Biochemist: The target is a DUF3990 domain-containing protein from Vibrio, possibly just one domain of it: MSKIFYHGSDDYLPPGTKLRNCVDYEGKWGAAGFYRGLEYHRPNKFTAHKDSVFLVKELEDLEYAGGGEEYTFLVVPKGDVTKHDMYWSTKVTELMDSGFCVESDVVKEAALKYWSGEASEAPAWEYMCKEAIVLRVFDWDVDSSLIKDARTVLEQKKILRREQTLCPS

The starting design is a 73-residue minibinder: GSLAEEIKDFIRELKFILRFKALSGEERKELLKKIRVVREFLRELREKNSEEIEELFFIARDMIRERFRRFFN

Folding the sequences together gives this model.
């Protein structure tokens, strides 16, 4: 049975789209500590971040994973999928921001835990593959309370503007 | 800066808080919902592209910043 995952994209992807990496992650993430630290220590058997499609299995994990912001899709990966705990990518970033070089043992250890799929105490799983098939867009159930409150504020501002432009007499 | 980039920058800022700051379980759930709402502005901007959407976004952003103000500054 095929496993269904979530994928974030800034572009609309029609059902049946063969999703492959089309994002310049090197340009997007090339200066980031997690990217530099993880890719420096990537074992040969793993697909590089620059060549990968990023998936999550739980919607809560989507906001931690790579990918675009505008759309969420249901997708099915084609071929091998590897599983990685983003806690370790966060750890690599923290270590390098603290001044450890990429070659240090502590950065290497954290990076290798990421690649090996080791779970932290509170894992945030991301999945990587070379290709996936788009099934359909996922429609979020968006909590409208913030939008309603913001719209109330906006309507109050509109009323005040009208009153200020209407001079008595 | 375009409005779409302003919205994406704010989403990235909220994701940074989600990932790197100590949040309670309730704060985490709340922030996840707020990110989804902010993302809705990207979709609405694509469809409508109006000044009203811009003004509404900045009002909503300020509300979120106030709610999580200990992480902004």
């Amino acid at each position: 049975m095929s496993k269904i995952f979530y994928h974030g994209s800034d572009d609309y992807l029609p059902p049946g789209t063969k999703l492959r990496n089309c994002v310049d992650y090197e340009g997007k993430w090339g200066a980031a500590g997690f990217y530099r630290g993880l890719e420096y220590h990537r074992p040969n058997k793993f697909t590089a971040h620059k060549d990968s499609v990023f998936l999550v299995k739980e919607l809560e994990d989507l906001e931690y994973a790579g990918g675009g912001e505008e759309y969420t899709f249901l997708v099915v990966p084609k071929g091998d999928v590897t599983k990685h705990d983003m806690y370790w990518s966060t750890k690599v970033t923290e270590l390098m921001d603290s001044g450890f070089c990429v070659e240090s043992d502590v950065v290497k250890e954290a990076a290798l835990k990421y690649w090996s799929g080791e779970a932290s105490e509170a894992p945030a799983w991301e999945y990587m593959c070379k290709e996936a098939i788009v099934l359909r867009v996922f429609d979020w159930d968006v909590d409208s309370s913030l939008i309603k409150d913001a719209r109330t504020v906006l309507e109050q501002k509109k009323i005040l503007r009208r009153e200020q432009t209407l001079c008595p007499s | 800066g375009s409005l779409a980039e302003e919205i994406k920058d704010f989403i990235r800022e909220l994701k940074f808080i989600l990932r790197f700051k100590a949040l309670s379980g309730e704060e985490r759930k709340e922030l996840l919902k707020k990110i989804r709402v902010v993302r809705e502005f990207l979709r609405e901007l694509r469809e409508k592209n109006s000044e009203e959407i811009e003004e509404l976004f900045f009002i909503a952003r300020d509300m979120i910043r106030e709610r999580f103000r200990r992480f902004f500054n």

Where do they meet?

Structural biologist: Binder helices 1 and 2 meet the target's acidic E63, E69 and E70, while helices 2 and 3 cover its hydrophobic L146, I147, A150 and L154. All structures and binding effects here are computed, not measured.

Biochemist: After R36H/R46K/A60D, does the binder bind more or less avidly?

Structural biologist: Less avidly, the predictions say. H36 keeps target W140 and hydrogen-bonds to E63, while K46 trades target Y71 for an E70 salt bridge. D60 leaves target L146 to pair with K157. The pose shifts, costing binder R19 its hydrogen bonds to target S89 and T90.

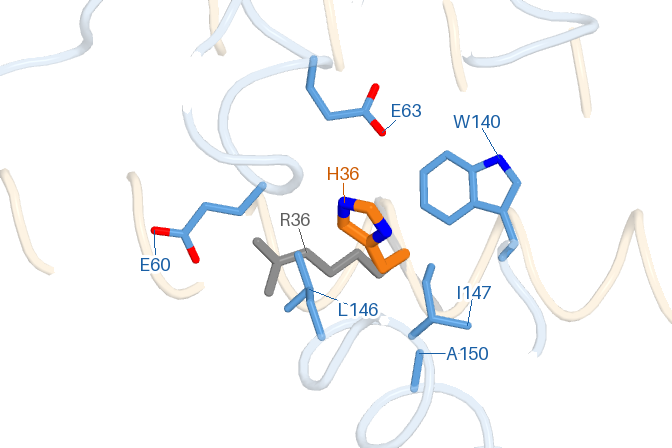
R36H near target E63, W140 and L146, with the old binder laid onto the new pose (old side chain gray, new orange, target blue). In every panel, a dashed line is a polar contact in that particular model; the description keeps to bonds found in a majority of the models.

Biochemist: Does G1S/F20Y/K21G bring stronger binding than the starting design?

Structural biologist: No, predicted binding weakens. Y20 keeps target T90 but swaps T93 for E94. Positions 1 and 21 make no lasting contact, though glycine might loosen the binder's loop.

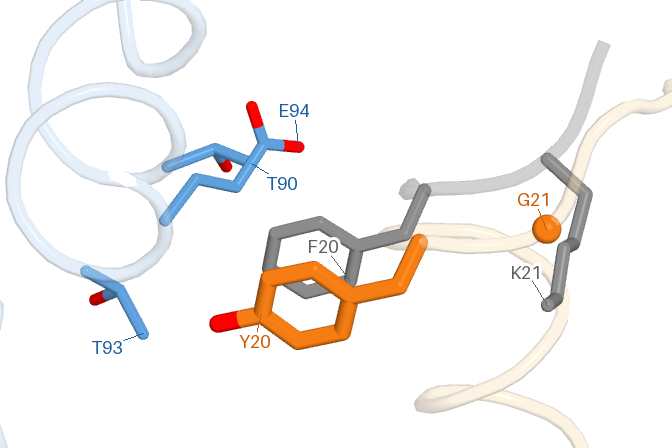
F20Y/K21G with target T90, T93 and E94.

Biochemist: Where does K8H/V37M/R46Q land relative to the current lead, still the starting design?

Structural biologist: Far below it in predicted binding. H8 loses the salt bridge to target D10, Q46 loses target Y71, and M37 keeps target L146 and I147 but not V142. Removing two positive charges probably suits this acidic surface poorly.

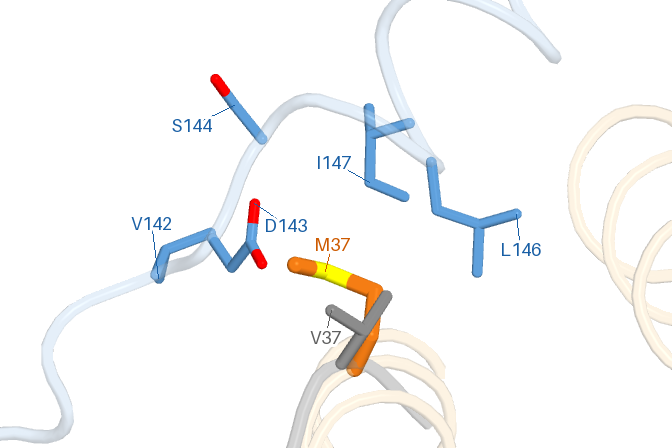
V37M with target V142, L146 and I147.

Biochemist: What does I11H/L32N/I59D do to affinity?

Structural biologist: It sharply reduces predicted affinity, and no reliable pose emerges. I11 lay against target E69, L32 against target E60 and E63, and I59 against target A150, V153 and L154. Burying aspartate in that last, greasy patch is plausibly costly.

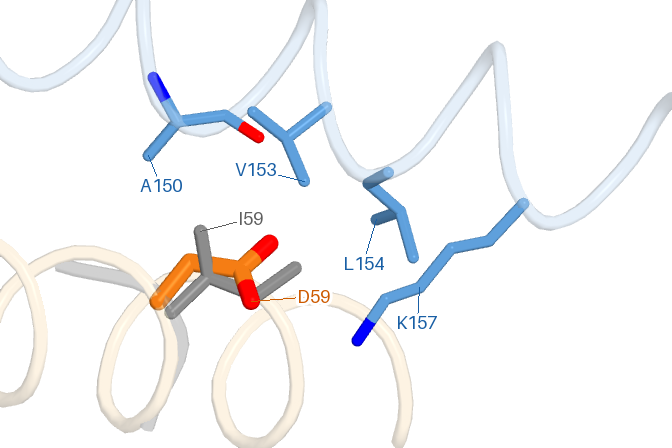
I59D laid onto the earlier pose, near target A150, V153 and L154.

Biochemist: Would I11R/E52L/L56I bind less well than the current lead?

Structural biologist: Yes, far less well by prediction, with no trustworthy pose. The substitutions remove E52's salt bridge to target R151, reshape the side chain lying on target A150 and L154, and again replace I11. Their effects cannot be separated.

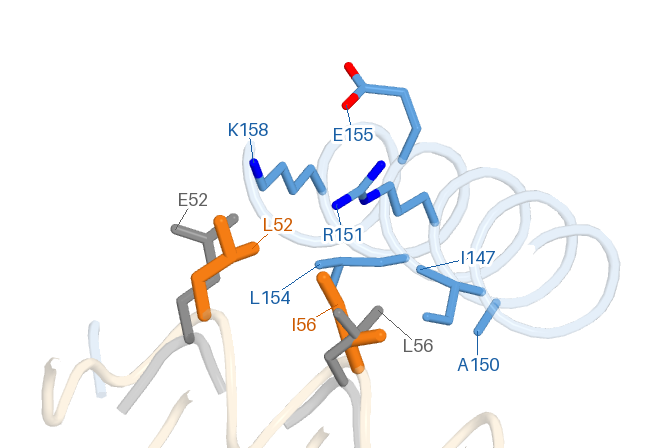
L56I/E52L near target A150, R151 and L154.

Biochemist: After L42I/R46M/L56F, is binding more or less avid?

Structural biologist: Much less, the modelling suggests, and the placement is again uncertain. L42 and R46 rested on target E70 and Y71. Phenylalanine may be too bulky where L56 fitted against the target's helix.

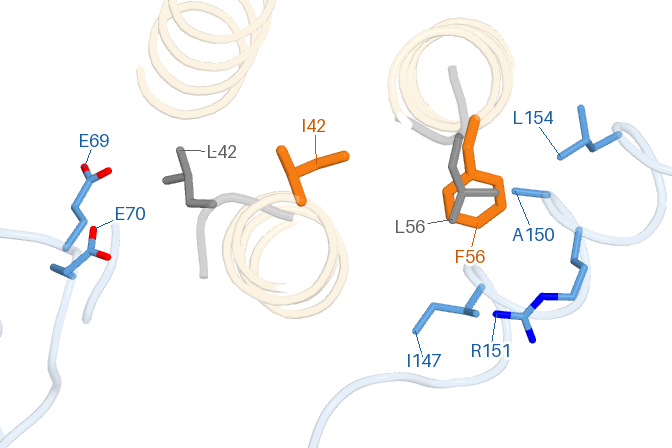
L56F/L42I near target E70, A150 and L154.

Biochemist: Does R19T/L42N/E52Q strengthen binding?

Structural biologist: No, computed binding weakens. Short T19 loses arginine's contacts with target Y64, S89 and T90, and N42 lets go of target E70. Q52 exchanges the salt bridge to target R151 for a hydrogen bond to K158.

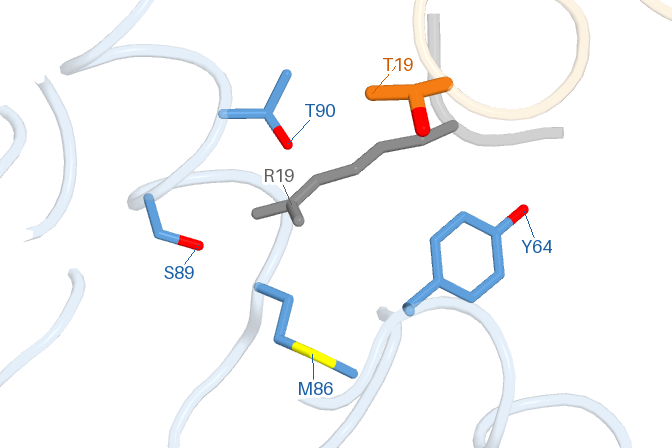
R19T with target Y64, S89 and T90.

Biochemist: Where does L18A/R19I/E52A land?

Structural biologist: About on par with the current lead in the predictions, so it is not kept. Both alanines lose their contacts, but I19 nestles against target Y64, M86 and A124, and binder F16 and F20 find new partners. That packing may offset the lost polar bonds.

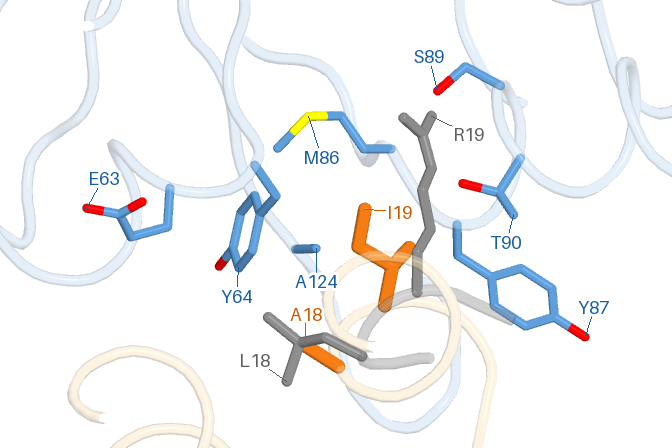
R19I/L18A with target E63, Y64, M86 and A124.

Biochemist: What does K33L/V37D/E52Q do to affinity?

Structural biologist: It reduces predicted affinity. L33 has no steady contact, and Q52 lacks the salt bridge to target R151. D37 hydrogen-bonds to target S144 but gives up V142 and I147, placing a charge beside hydrophobic surface.

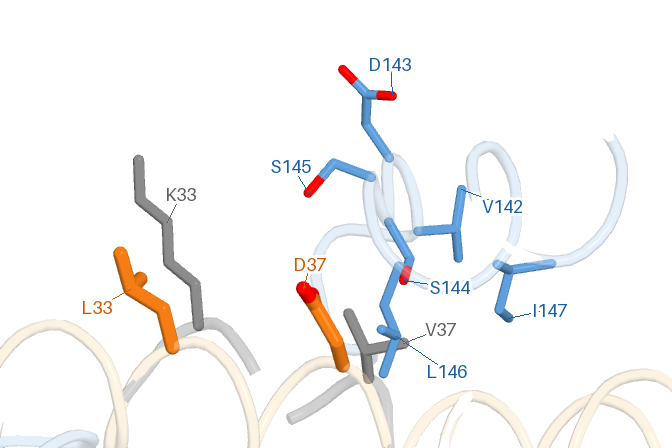
V37D/K33L with target V142, S144, L146 and I147.

Biochemist: Would V37A/N49G/A60I bind less well?

Structural biologist: Yes, less well in the model. A37 only grazes the patch valine covered, and G49 stays off the target. I60 adds target A150 to its L146 contact, yet binder M63 loses target V153, and binder E52 its salt bridge.

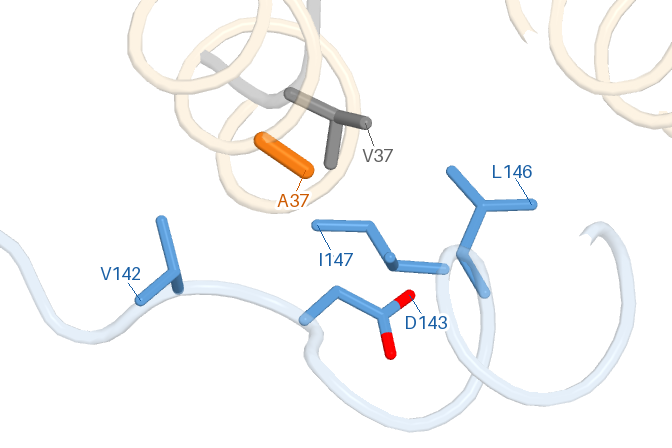
V37A with target V142, L146 and I147.

Biochemist: After K34N/E44M/A60V, does it bind more or less avidly?

Structural biologist: Far more avidly, by prediction, making this the current lead. V60 sits on target L146, as alanine did, N34 just brushes L146, and M44 makes no lasting contact. Elsewhere, binder R12 pairs with target D10, and binder R39 reaches target W140. Valine may fill the space better, but no design isolates it.

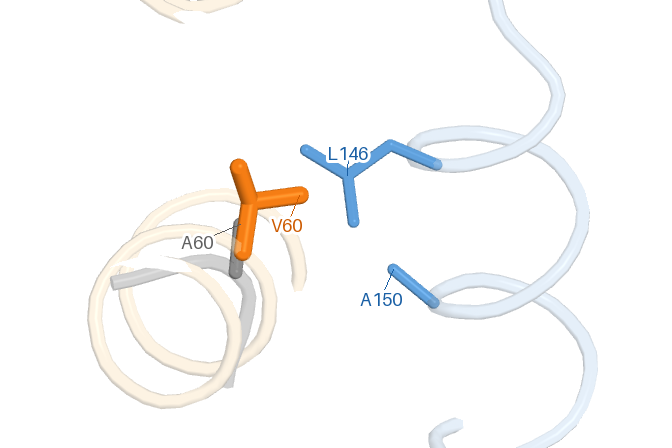
A60V with target L146 and A150.

Biochemist: Does R19F/L42F/E52V bring stronger binding than this new lead?

Structural biologist: No, predicted binding weakens. F42 adds target E69 to E70, but F19 retains only target Y64, without hydrogen bonds. V52 forfeits salt bridges to target R151 and K158.

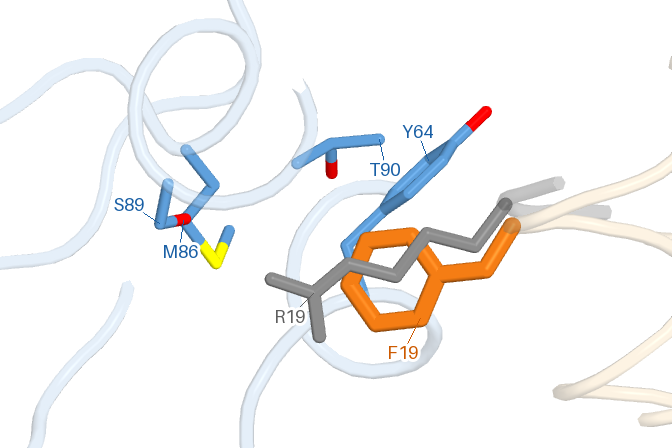
R19F with target Y64, S89 and T90.

Biochemist: Where does R12F/L32H/R36E land?

Structural biologist: Below the current lead, as modelled. H32 keeps leucine's partners, but F12 loses the salt bridge to target D10. E36 still touches target W140 while bringing negative charge close to target E63, which probably repels it.

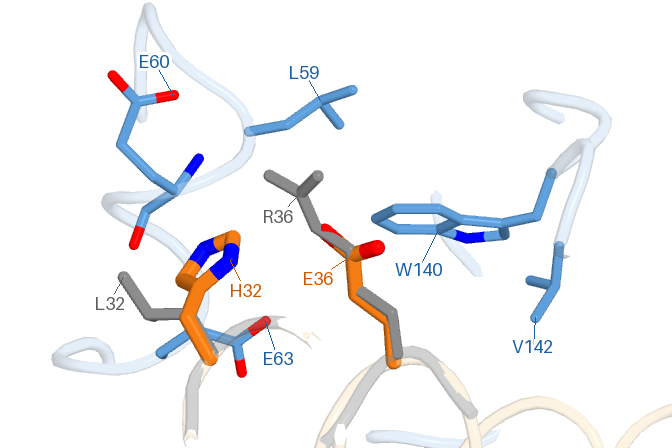
R36E/L32H with target E60, E63 and W140.

Biochemist: What does E40M/E52L/L56V do to affinity?

Structural biologist: It lowers computed affinity. M40 spreads from target V142 onto D141 and I147, but L52 loses both salt bridges, and the smaller V56 hardly reaches target A150 and L154.

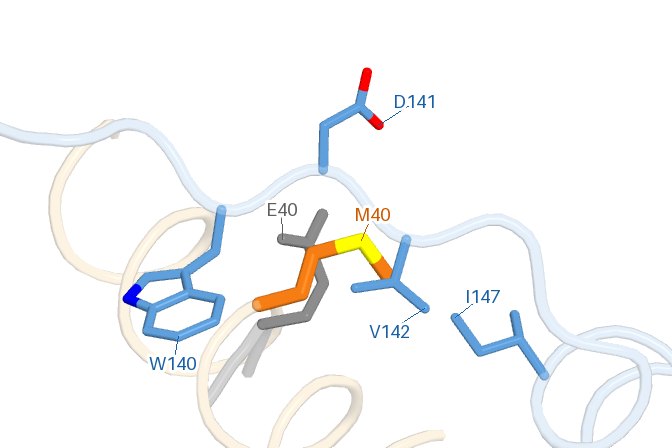
E40M with target D141, V142 and I147.

Biochemist: Would L42Y/R46S/E55V bind less well?

Structural biologist: Yes, that is the prediction. Y42 touches target E69 and E70, but S46 loses the hydrogen bond to target E70's backbone and the contact with Y71. V55 keeps target L154 but cannot pair with R161.

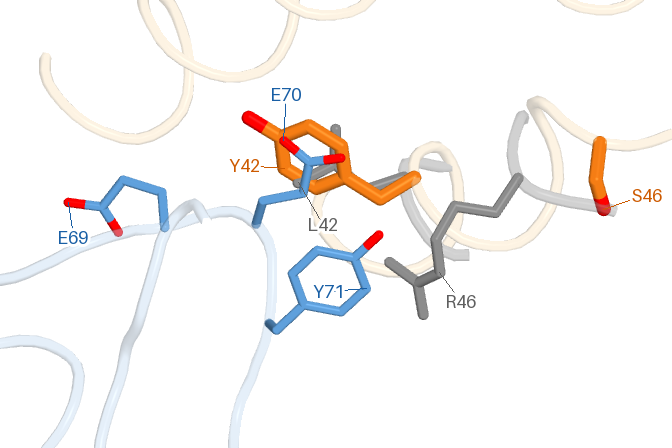
L42Y/R46S with target E69, E70 and Y71.

Biochemist: After F16Y/V37A/E40Q, is binding more or less avid?

Structural biologist: More avid, the predictions say, so this becomes the current lead. Y16 makes no steady contact, and A37 keeps target I147 but loses L146. Q40 lies across target W140, V142 and I147 and hydrogen-bonds to V142's backbone, which glutamine's amide can do as a donor. V37A also appeared in a design predicted to be weaker, so its effect is unresolved.

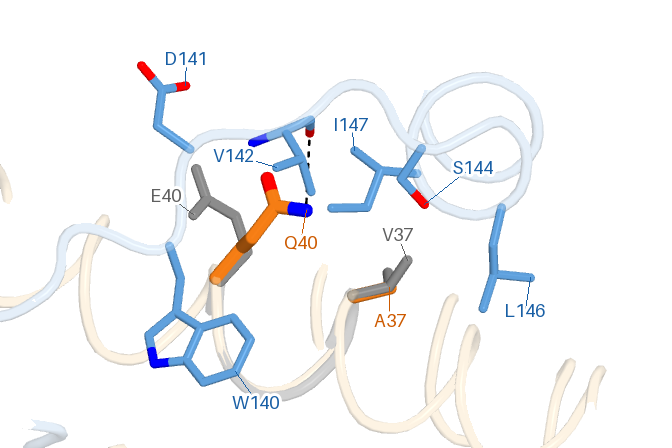
E40Q/V37A with target W140, V142, L146 and I147.

Biochemist: Does A4S/A22K/E54R bring stronger binding?

Structural biologist: No, predicted binding roughly matches the current lead, which stays. S4 gains a hydrogen bond to target E70, while K22 and R54 stay clear of the target. The added bond brings no evident benefit.

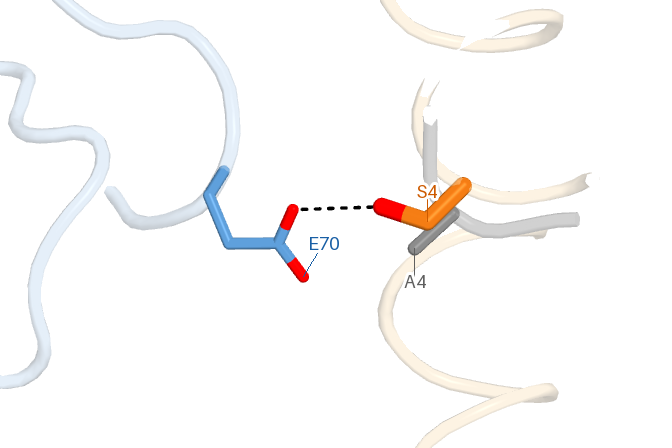
A4S with target E70.

Biochemist: Which design is best overall?

Structural biologist: The one carrying K34N/E44M/A60V and F16Y/V37A/E40Q. It has a confidently modelled interface and is predicted to bind far better than the start: GSLAEEIKDFIRELKYILRFKALSGEERKELLKNIRAVRQFLRMLREKNSEEIEELFFIVRDMIRERFRRFFN

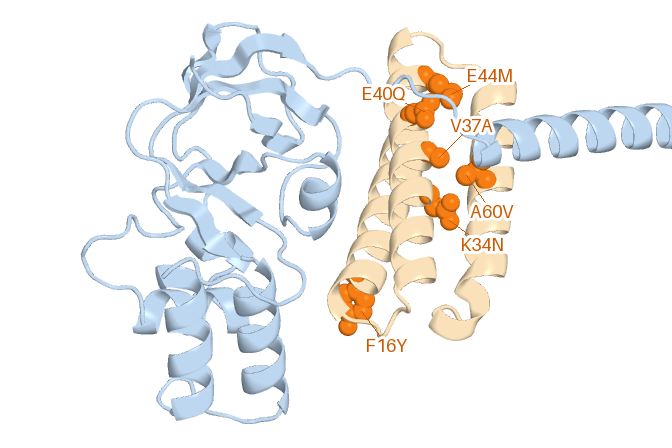
The final complex, with the target pale blue, the binder pale orange and side chains that differ from the start as orange spheres.

Biochemist: So what does this target want from a binder?

Structural biologist: The predictions favor long, positive side chains at binder positions 8, 12, 15, 39 and 46, facing target D10, E63, E69 and E70. They also favor well-fitted hydrophobic ones, binder L56, I59, V60, M63 and I64, along the target helix from L146 to L154.

Between these patches, the best design sets binder R36, A37 and Q40 around target W140, V142 and I147. At the edges, binder E55 pairs with target R161, and binder R19 bonds to target S89 and T90, although isoleucine there is tolerated in one combination.

The predictions argue against acidic residues at binder positions 36, 37, 59 and 60, reshaping L56, replacing I11 with polar residues, and removing the charges at 8, 12 or 46. Since substitutions always come in threes, each of these preferences is an inference.